Mutations in a minibinder against endoribonuclease YbeY

The target was endoribonuclease YbeY from Burkholderiales.

Target sequence: MSQPDLSLSLQFADPRHKAVLPRHKVMRWMRAALELPGEMTVRIVDAEEGRTLNREYRQKDYATNVLTFDYTHEPVVAADLVICAEVVEREAREMGVDLTAHYAHMLVHGTLHAQGYDHEEDDEAECMEARETEILLALGFPDPYKK

Starting binder sequence: SREEEIRRVEKEIAELRVLIRAARRRVNVVIAKMYASKSEKEKEELRKVLEKEEEEYEELRKKLRAKKAELKKLKQ

Computed backbone of the complex, before any changes:
Amino acid sequence: MSQPDLSLSLQFADPRHKAVLPRHKVMRWMRAALELPGEMTVRIVDAEEGRTLNREYRQKDYATNVLTFDYTHEPVVAADLVICAEVVEREAREMGVDLTAHYAHMLVHGTLHAQGYDHEEDDEAECMEARETEILLALGFPDPYKK
Amino acid sequence: SREEEIRRVEKEIAELRVLIRAARRRVNVVIAKMYASKSEKEKEELRKVLEKEEEEYEELRKKLRAKKAELKKLKQ
Repeated sequence: MSQPDLSLSLQFADPRHKAVLPRHKVMRWMRAALELPGEMTVRIVDAEEGRTLNREYRQKDYATNVLTFDYTHEPVVAADLVICAEVVEREAREMGVDLTAHYAHMLVHGTLHAQGYDHEEDDEAECMEARETEILLALGFPDPYKK
Repeated sequence: SREEEIRRVEKEIAELRVLIRAARRRVNVVIAKMYASKSEKEKEELRKVLEKEEEEYEELRKKLRAKKAELKKLKQ
């Protein structure tokens, strides 16, 4: 099945992981998760910007790994993903997973979120996690939920 | 019959999931509009819309949880 087109703006406000996030890989990972054409921005931020955004828009006073701002769902998936480099790095270290694999997981997760997947209920979380796993395995990454 | 009641509740749950998905989409779009806005006045107005949309979303989720509990009891 051919994958939808993606128009991507990739921005590094925090450049610490630029070497593991070349545009062509980010494109490949996100396109694997798209069901419709995408017009998306990925912004990699530091912990201060991540905390500020989460506080203002999610009412949570801490930095989280991925924030999704979805503008449209059809006929084009239009969204901004904001990824906190420090949180992704810490999580990868704590979980003992490869940094690149953890970024691929975060990008797939955010792209699914932009399309209306959610994890607020247990059954929703199981559905989203199953889809994430399917995509990541097809990309050649390990199952992110298997330990 | 009990089987008819189970089917009725399952249909209501499916209908609620459709409504919840639409409501979640409305909440998310308002948040994204706030994020994209450069006007603090517009953000303040959007916060009022957000509060209303979040309330409607939470009311639907409460209904869903109640119907899931009803279904569980019927299947005992």

Every structure and binding outcome described here came from computation rather than experiment.

1. The first mutation was Arg17 to Tyr in helix 1 of the binder, where the arginine formed a salt bridge with the target's Asp123. Carrying the tyrosine, the modelled complex appeared more stable than the starting one, and the variant became the incumbent, the design on which further mutations were made. Tyr17 hydrogen-bonded to Asp123 and packed against the target's Glu121, Asp123 and Glu124, while binder Arg25 gained a salt bridge to target Asp70. The ring probably added contact surface while its hydroxyl preserved a polar link to this acidic patch.

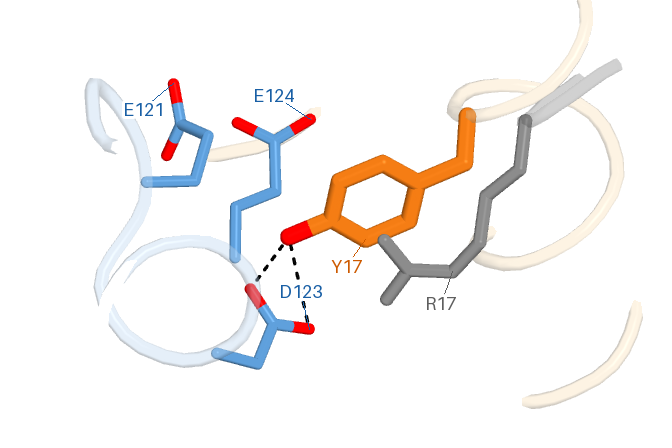
Arg17 to Tyr, with the old side chain in gray, the new one in orange and the target's Glu121, Asp123 and Glu124 in blue. Dashes in these pictures mark polar contacts in a single prediction; the description keeps to bonds found in a majority of the models.

2. Ala32 in helix 1, which rested against the target's Tyr71, was mutated to Tyr. This variant was predicted to bind far less tightly than the incumbent and was discarded. No reliable bound arrangement emerged, so its contacts were unknown. A space suited to a methyl group may have been too small for an aromatic ring.

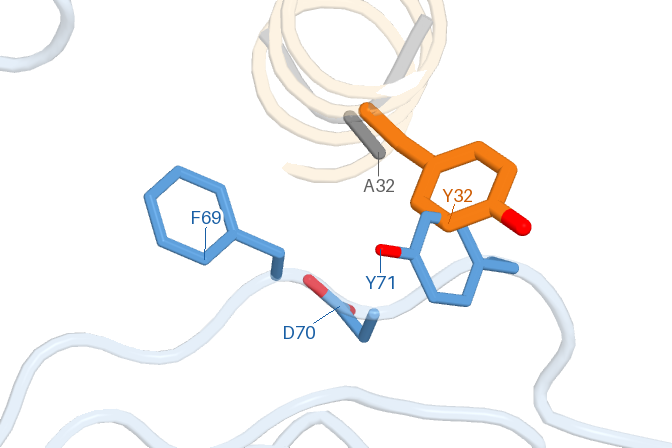
Ala32 to Tyr, overlaid on the earlier design's pose, with target residues Phe69, Asp70 and Tyr71.

3. Lys68 to Asn replaced a helix 2 residue that formed salt bridges with the target's Glu121 and Asp123. When it was introduced, predicted binding declined, and the lysine was retained. Asn68 made no lasting contact with the target, and binder Tyr17 lost its packing against target Glu124. The shorter, neutral amide apparently lacked the reach and charge to engage these carboxylates.

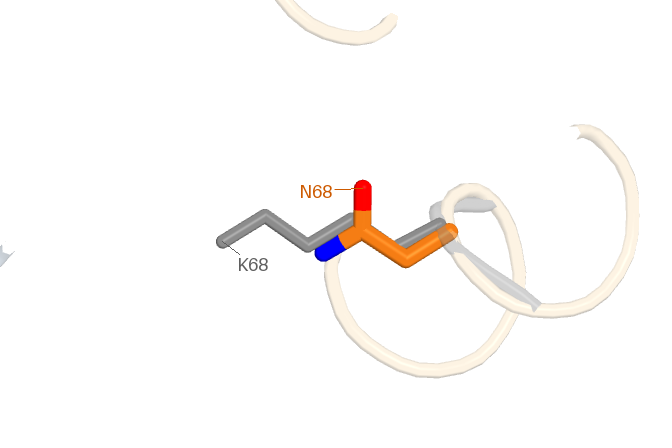
Lys68 to Asn, with the old binder overlaid on the new pose.

4. Arg61 to Glu reversed a charge in helix 2, where the arginine lay against the target's Glu120 and formed salt bridges with it and Glu121. In this variant the binder's computed hold was far weaker, and the incumbent stood. The complex could not be modelled with confidence, but repulsion between the new carboxylate and the target's acidic loop was a likely cause.

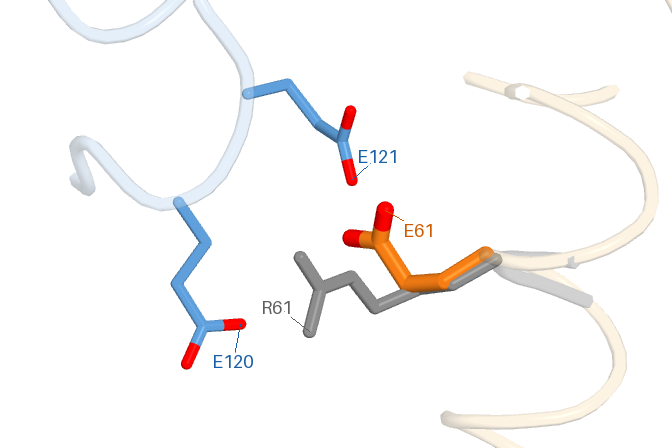
Arg61 to Glu, overlaid on the earlier design's pose, with target residues Glu120 and Glu121.

5. Lys43 in helix 2, which made a salt bridge to the target's Glu56 and a hydrogen bond to the target's Tyr57, was mutated to Leu. With leucine in place, the modelled complex appeared much less stable, and the mutation was dropped. The binder's placement became uncertain. A hydrocarbon side chain could supply neither polar interaction, which plausibly accounted for the loss.

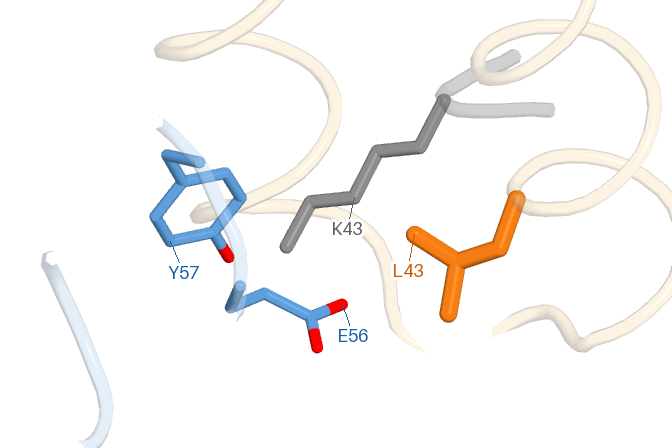
Lys43 to Leu, beside the target's Glu56 and Tyr57.

6. Arg61 to Tyr returned to the binder arginine that paired with the target's Glu120 and Glu121. The variant was predicted to bind less tightly than the incumbent and was not kept. Tyr61 packed against both glutamates and hydrogen-bonded to the target's Glu124, but the salt bridges were gone. Together with variant 4, this suggested a preference governed by charge: a cation fared best, a neutral ring worse and an anion far worse.

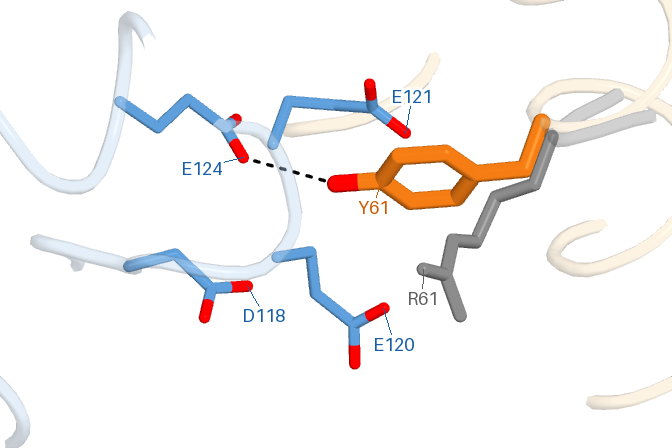
Arg61 to Tyr, with the target's Asp118, Glu120, Glu121 and Glu124.

7. Arg25 to Asn and Ile31 to Asp were made together in helix 1. Arg25 had formed a salt bridge with the target's Asp70, hydrogen bonds to the backbone of Asp70 and Tyr71, and both packing and a hydrogen bond with His73; Ile31 had lain against the target's Arg58 and Phe69. When the pair was introduced, predicted binding declined sharply, and both were rejected. No dependable model of the complex resulted. Removing the arginine's polar network or placing a charge beside Phe69 could each have been costly, and the effects could not be separated.

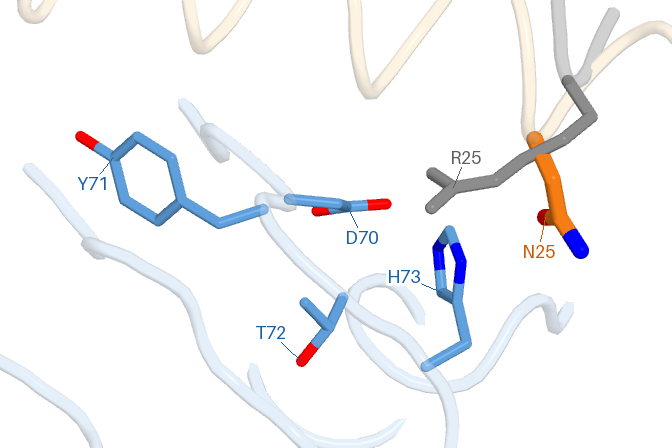
Arg25 to Asn, with the target's Asp70, Tyr71, Thr72 and His73.

8. Val29 to Leu lengthened a helix 1 side chain that had no consistent contact with the target. In this variant the binder's predicted hold was stronger, and it became the incumbent. Leu29 only grazed the target's Asp70 and Tyr71. Nearby, binder Ala32 regained the packing against target Phe69 that it had lost in variant 1, and binder Arg25 gave up its hydrogen bond to target His73. The helix may have settled better against the aromatic surface, although such light contact did not fully explain the gain.

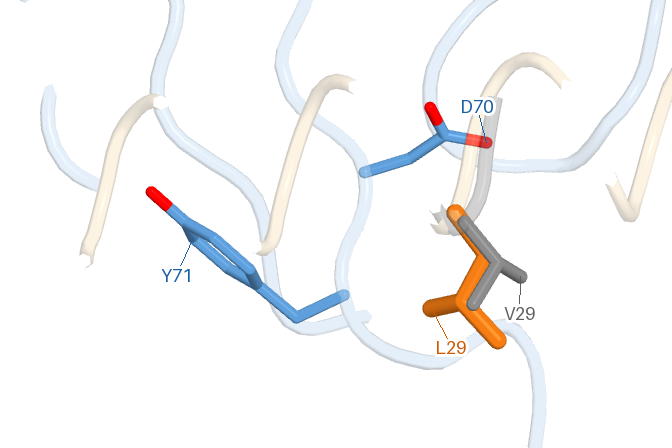
Val29 to Leu, beside the target's Asp70 and Tyr71.

9. The binder's own Tyr57, in helix 2, packed against and hydrogen-bonded to the target's Glu120 before it was mutated to Lys. Carrying the lysine, the computed complex appeared about as stable as that of the incumbent, which stayed in place. Lys57 formed a salt bridge with the same glutamate, seemingly an even exchange for the tyrosine's contacts.

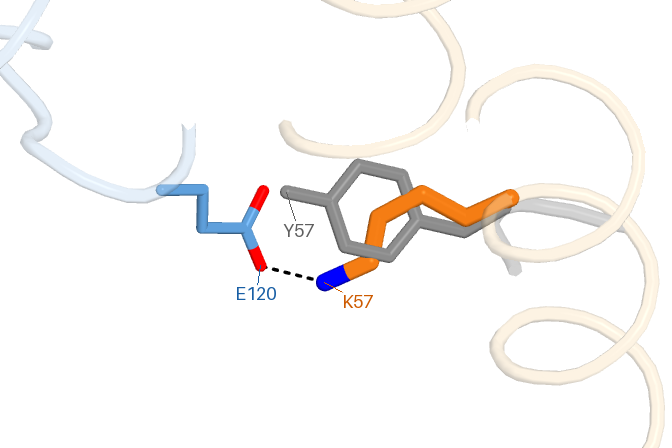
Binder Tyr57 to Lys, beside the target's Glu120.

10. Arg24 to Tyr altered a helix 1 residue that lay against the target's Asp118 and formed salt bridges with Asp118, Glu120 and Glu124. The variant was predicted to bind far less tightly and was set aside. Tyr24 kept the packing on Asp118 and hydrogen-bonded to the target's His113. Binder Arg61 picked up salt bridges to Asp118 and Glu124, while binder Tyr17 lost packing against target Glu121 and Asp123. The substitution that had helped at position 17 probably failed here because the surrounding cluster of carboxylates needed a positive charge.

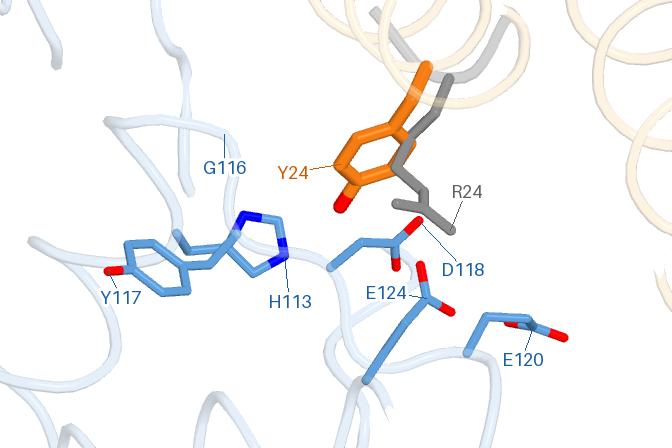
Arg24 to Tyr, with target residues including His113, Asp118, Glu120 and Glu124.

11. Tyr35 in helix 1, which nestled against the target's Leu53, Tyr57, Phe69 and Asp80, was mutated to Ile. On its introduction, predicted binding fell steeply, so the tyrosine stayed. Ile35 reached only the target's Tyr57, the binder shifted, and its Tyr17 lost contact with target Glu121 and Asp123. A short, branched side chain apparently could not span the surface that the ring had covered.

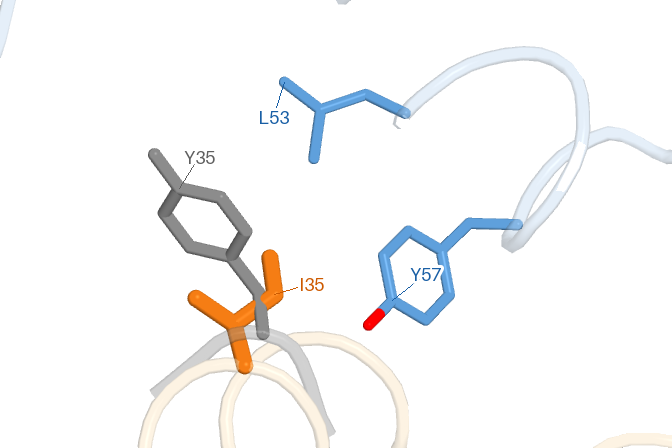
Tyr35 to Ile, with the old binder overlaid on the new pose, beside the target's Leu53 and Tyr57.

12. Arg25 to Asp was combined with Ala36 to Val in helix 1. The arginine had engaged the target's Asp70, Tyr71 backbone and His73, whereas the alanine had only brushed Tyr71. In this variant the binder's modelled hold was far weaker, and neither mutation was kept. Val36 packed against Tyr71, but Asp25 retained just a faint contact with His73. An acid facing the target's Asp70 was a plausible culprit, though neither mutation was tested alone.

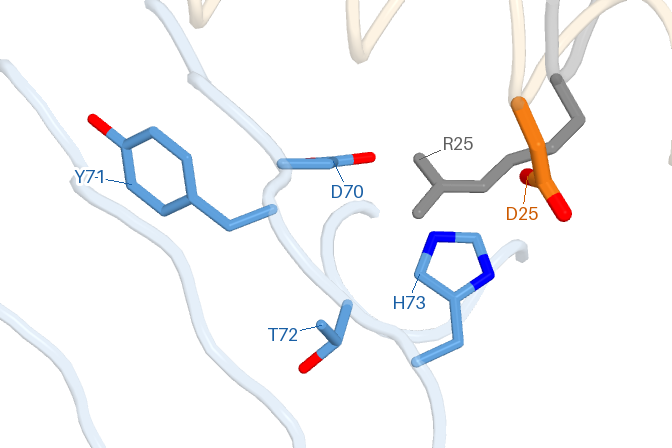
Arg25 to Asp, with the target's Asp70, Tyr71, Thr72 and His73.

13. Ile31 to His changed a helix 1 residue that now sat against the target's Tyr57, Arg58 and Phe69. Carrying the histidine, the predicted complex appeared much less stable, and the incumbent remained. His31 still touched Tyr57 and Phe69 but no longer Arg58. Binder Lys43 also lost its hydrogen bond to target Tyr57, and binder Arg24 its salt bridge to target Glu124. The flat, polar imidazole probably suited this aromatic patch less well than an aliphatic group did.

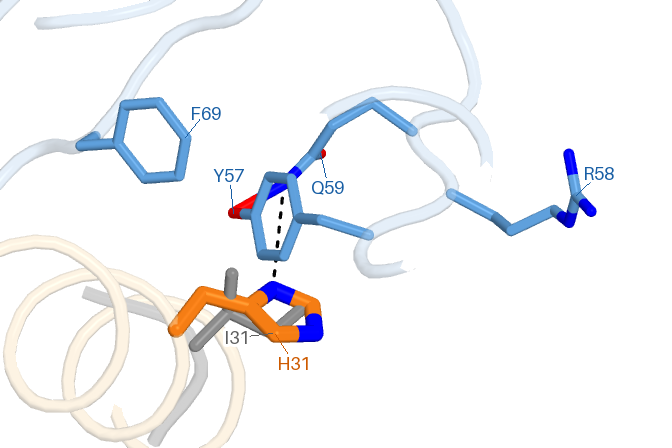
Ile31 to His, with the target's Tyr57, Arg58, Gln59 and Phe69.

14. Arg24 to Tyr was next paired with Glu54 to Tyr in helix 2. The arginine had bridged the target's Asp118, Glu120 and Glu124, and the glutamate had scarcely reached the target's Gln59. The variant was predicted to bind far less tightly and was discarded. Its binding geometry was too uncertain to interpret. Since Arg24 to Tyr alone had been very damaging, it could have explained the result, leaving the effect of Tyr54 unknown.

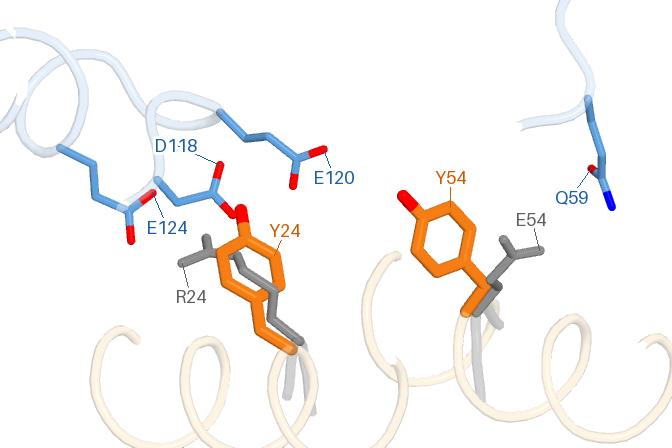
Arg24 to Tyr and Glu54 to Tyr, overlaid on the earlier design's pose, with target residues Gln59, Asp118, Glu120 and Glu124.

15. Tyr35 to Leu revisited the binder ring that contacted the target's Leu53, Tyr57, Phe69 and Asp80. When leucine was introduced, computed binding declined greatly, and the incumbent was retained. No trustworthy placement on the target was found. With isoleucine also faring badly, hydrophobicity alone seemed insufficient here; the tyrosine's size, flat shape or hydroxyl probably mattered.

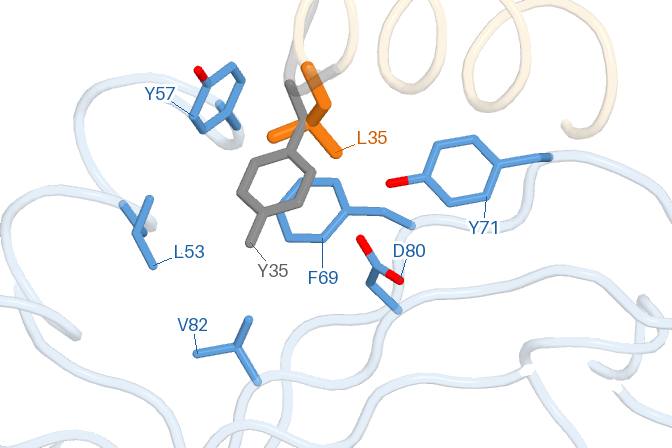
Tyr35 to Leu, overlaid on the earlier design's pose, with target residues including Leu53, Tyr57, Phe69 and Asp80.

16. Ile20 to Val and Ala22 to Pro were made together at helix 1 positions that had no persistent contact with the target. In this variant the binder's predicted hold was stronger, and it became the incumbent. Neither new residue engaged the target steadily, but binder Arg21 gained a salt bridge to target Glu124, and binder Leu29 and Ala36 settled against target Tyr71. Binder Tyr17 lost its packing on target Asp123. Proline tends to bend or disrupt a helix, so a small change of shape may have repositioned these side chains, but neither mutation could be credited separately.

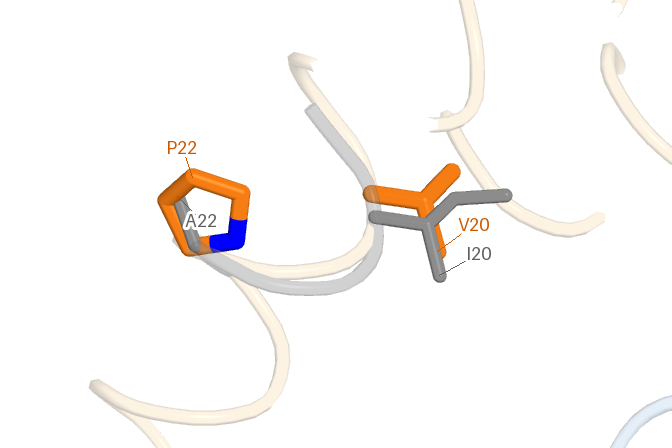
Ile20 to Val and Ala22 to Pro in the binder.

17. Binder Tyr57, still packed against and hydrogen-bonded to the target's Glu120, was mutated to Arg. With the arginine, the modelled complex appeared about as stable as before, and the tyrosine was kept. Arg57 formed a salt bridge with Glu120, while binder Arg61 lost its own to that residue. As with lysine, the new ion pair seemed to replace existing interactions without adding to them.

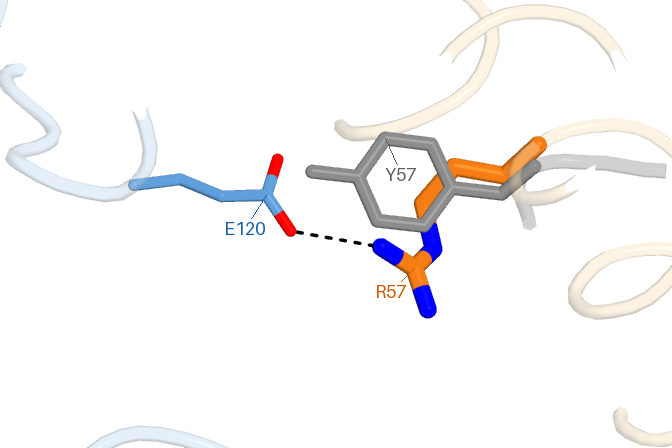
Binder Tyr57 to Arg, beside the target's Glu120.

The best design was variant 16, which carried Arg17 to Tyr, Ile20 to Val, Ala22 to Pro and Val29 to Leu. It was predicted to bind far better than the starting design, and its interface was modelled with confidence.

Final binder sequence: SREEEIRRVEKEIAELYVLVRPARRRVNLVIAKMYASKSEKEKEELRKVLEKEEEEYEELRKKLRAKKAELKKLKQ

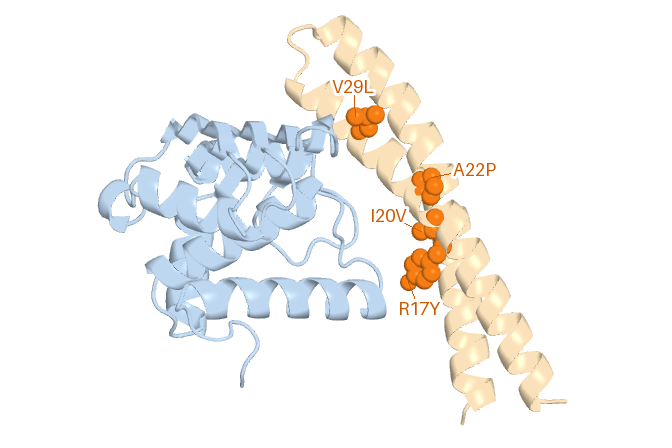
The final complex, with the target in pale blue, the binder in pale orange and the side chains that differ from the start as orange spheres.

The predictions favored a binder that matched two kinds of surface on YbeY. Against the target's acidic stretch of Asp118, Glu120, Glu121, Asp123 and Glu124, they favored long cationic side chains at binder positions 24, 61 and 68, with Arg21 and Arg65 adding salt bridges in the final model. Charge was not required everywhere: tyrosine outperformed arginine at binder position 17, and tyrosine, lysine and arginine served about equally at position 57.

Against the target's largely aromatic surface of Leu53, Tyr57, Phe69 and Tyr71, the predictions favored tyrosine at binder position 35, aliphatic residues at 29 and 31, and a small side chain at 32. Polar contacts flanked this patch, supplied by binder Lys43 and by Arg25, although the latter was mutated only alongside other residues and kept just its packing on target His73 in the final model. Binder Val20 and Pro22 were favored as a pair, apparently indirectly. The predictions argued against removing or reversing positive charge at binder positions 24, 43, 61 and 68, placing a polar residue at 31 or a bulky ring at 32, and trading the ring at 35 for an aliphatic side chain.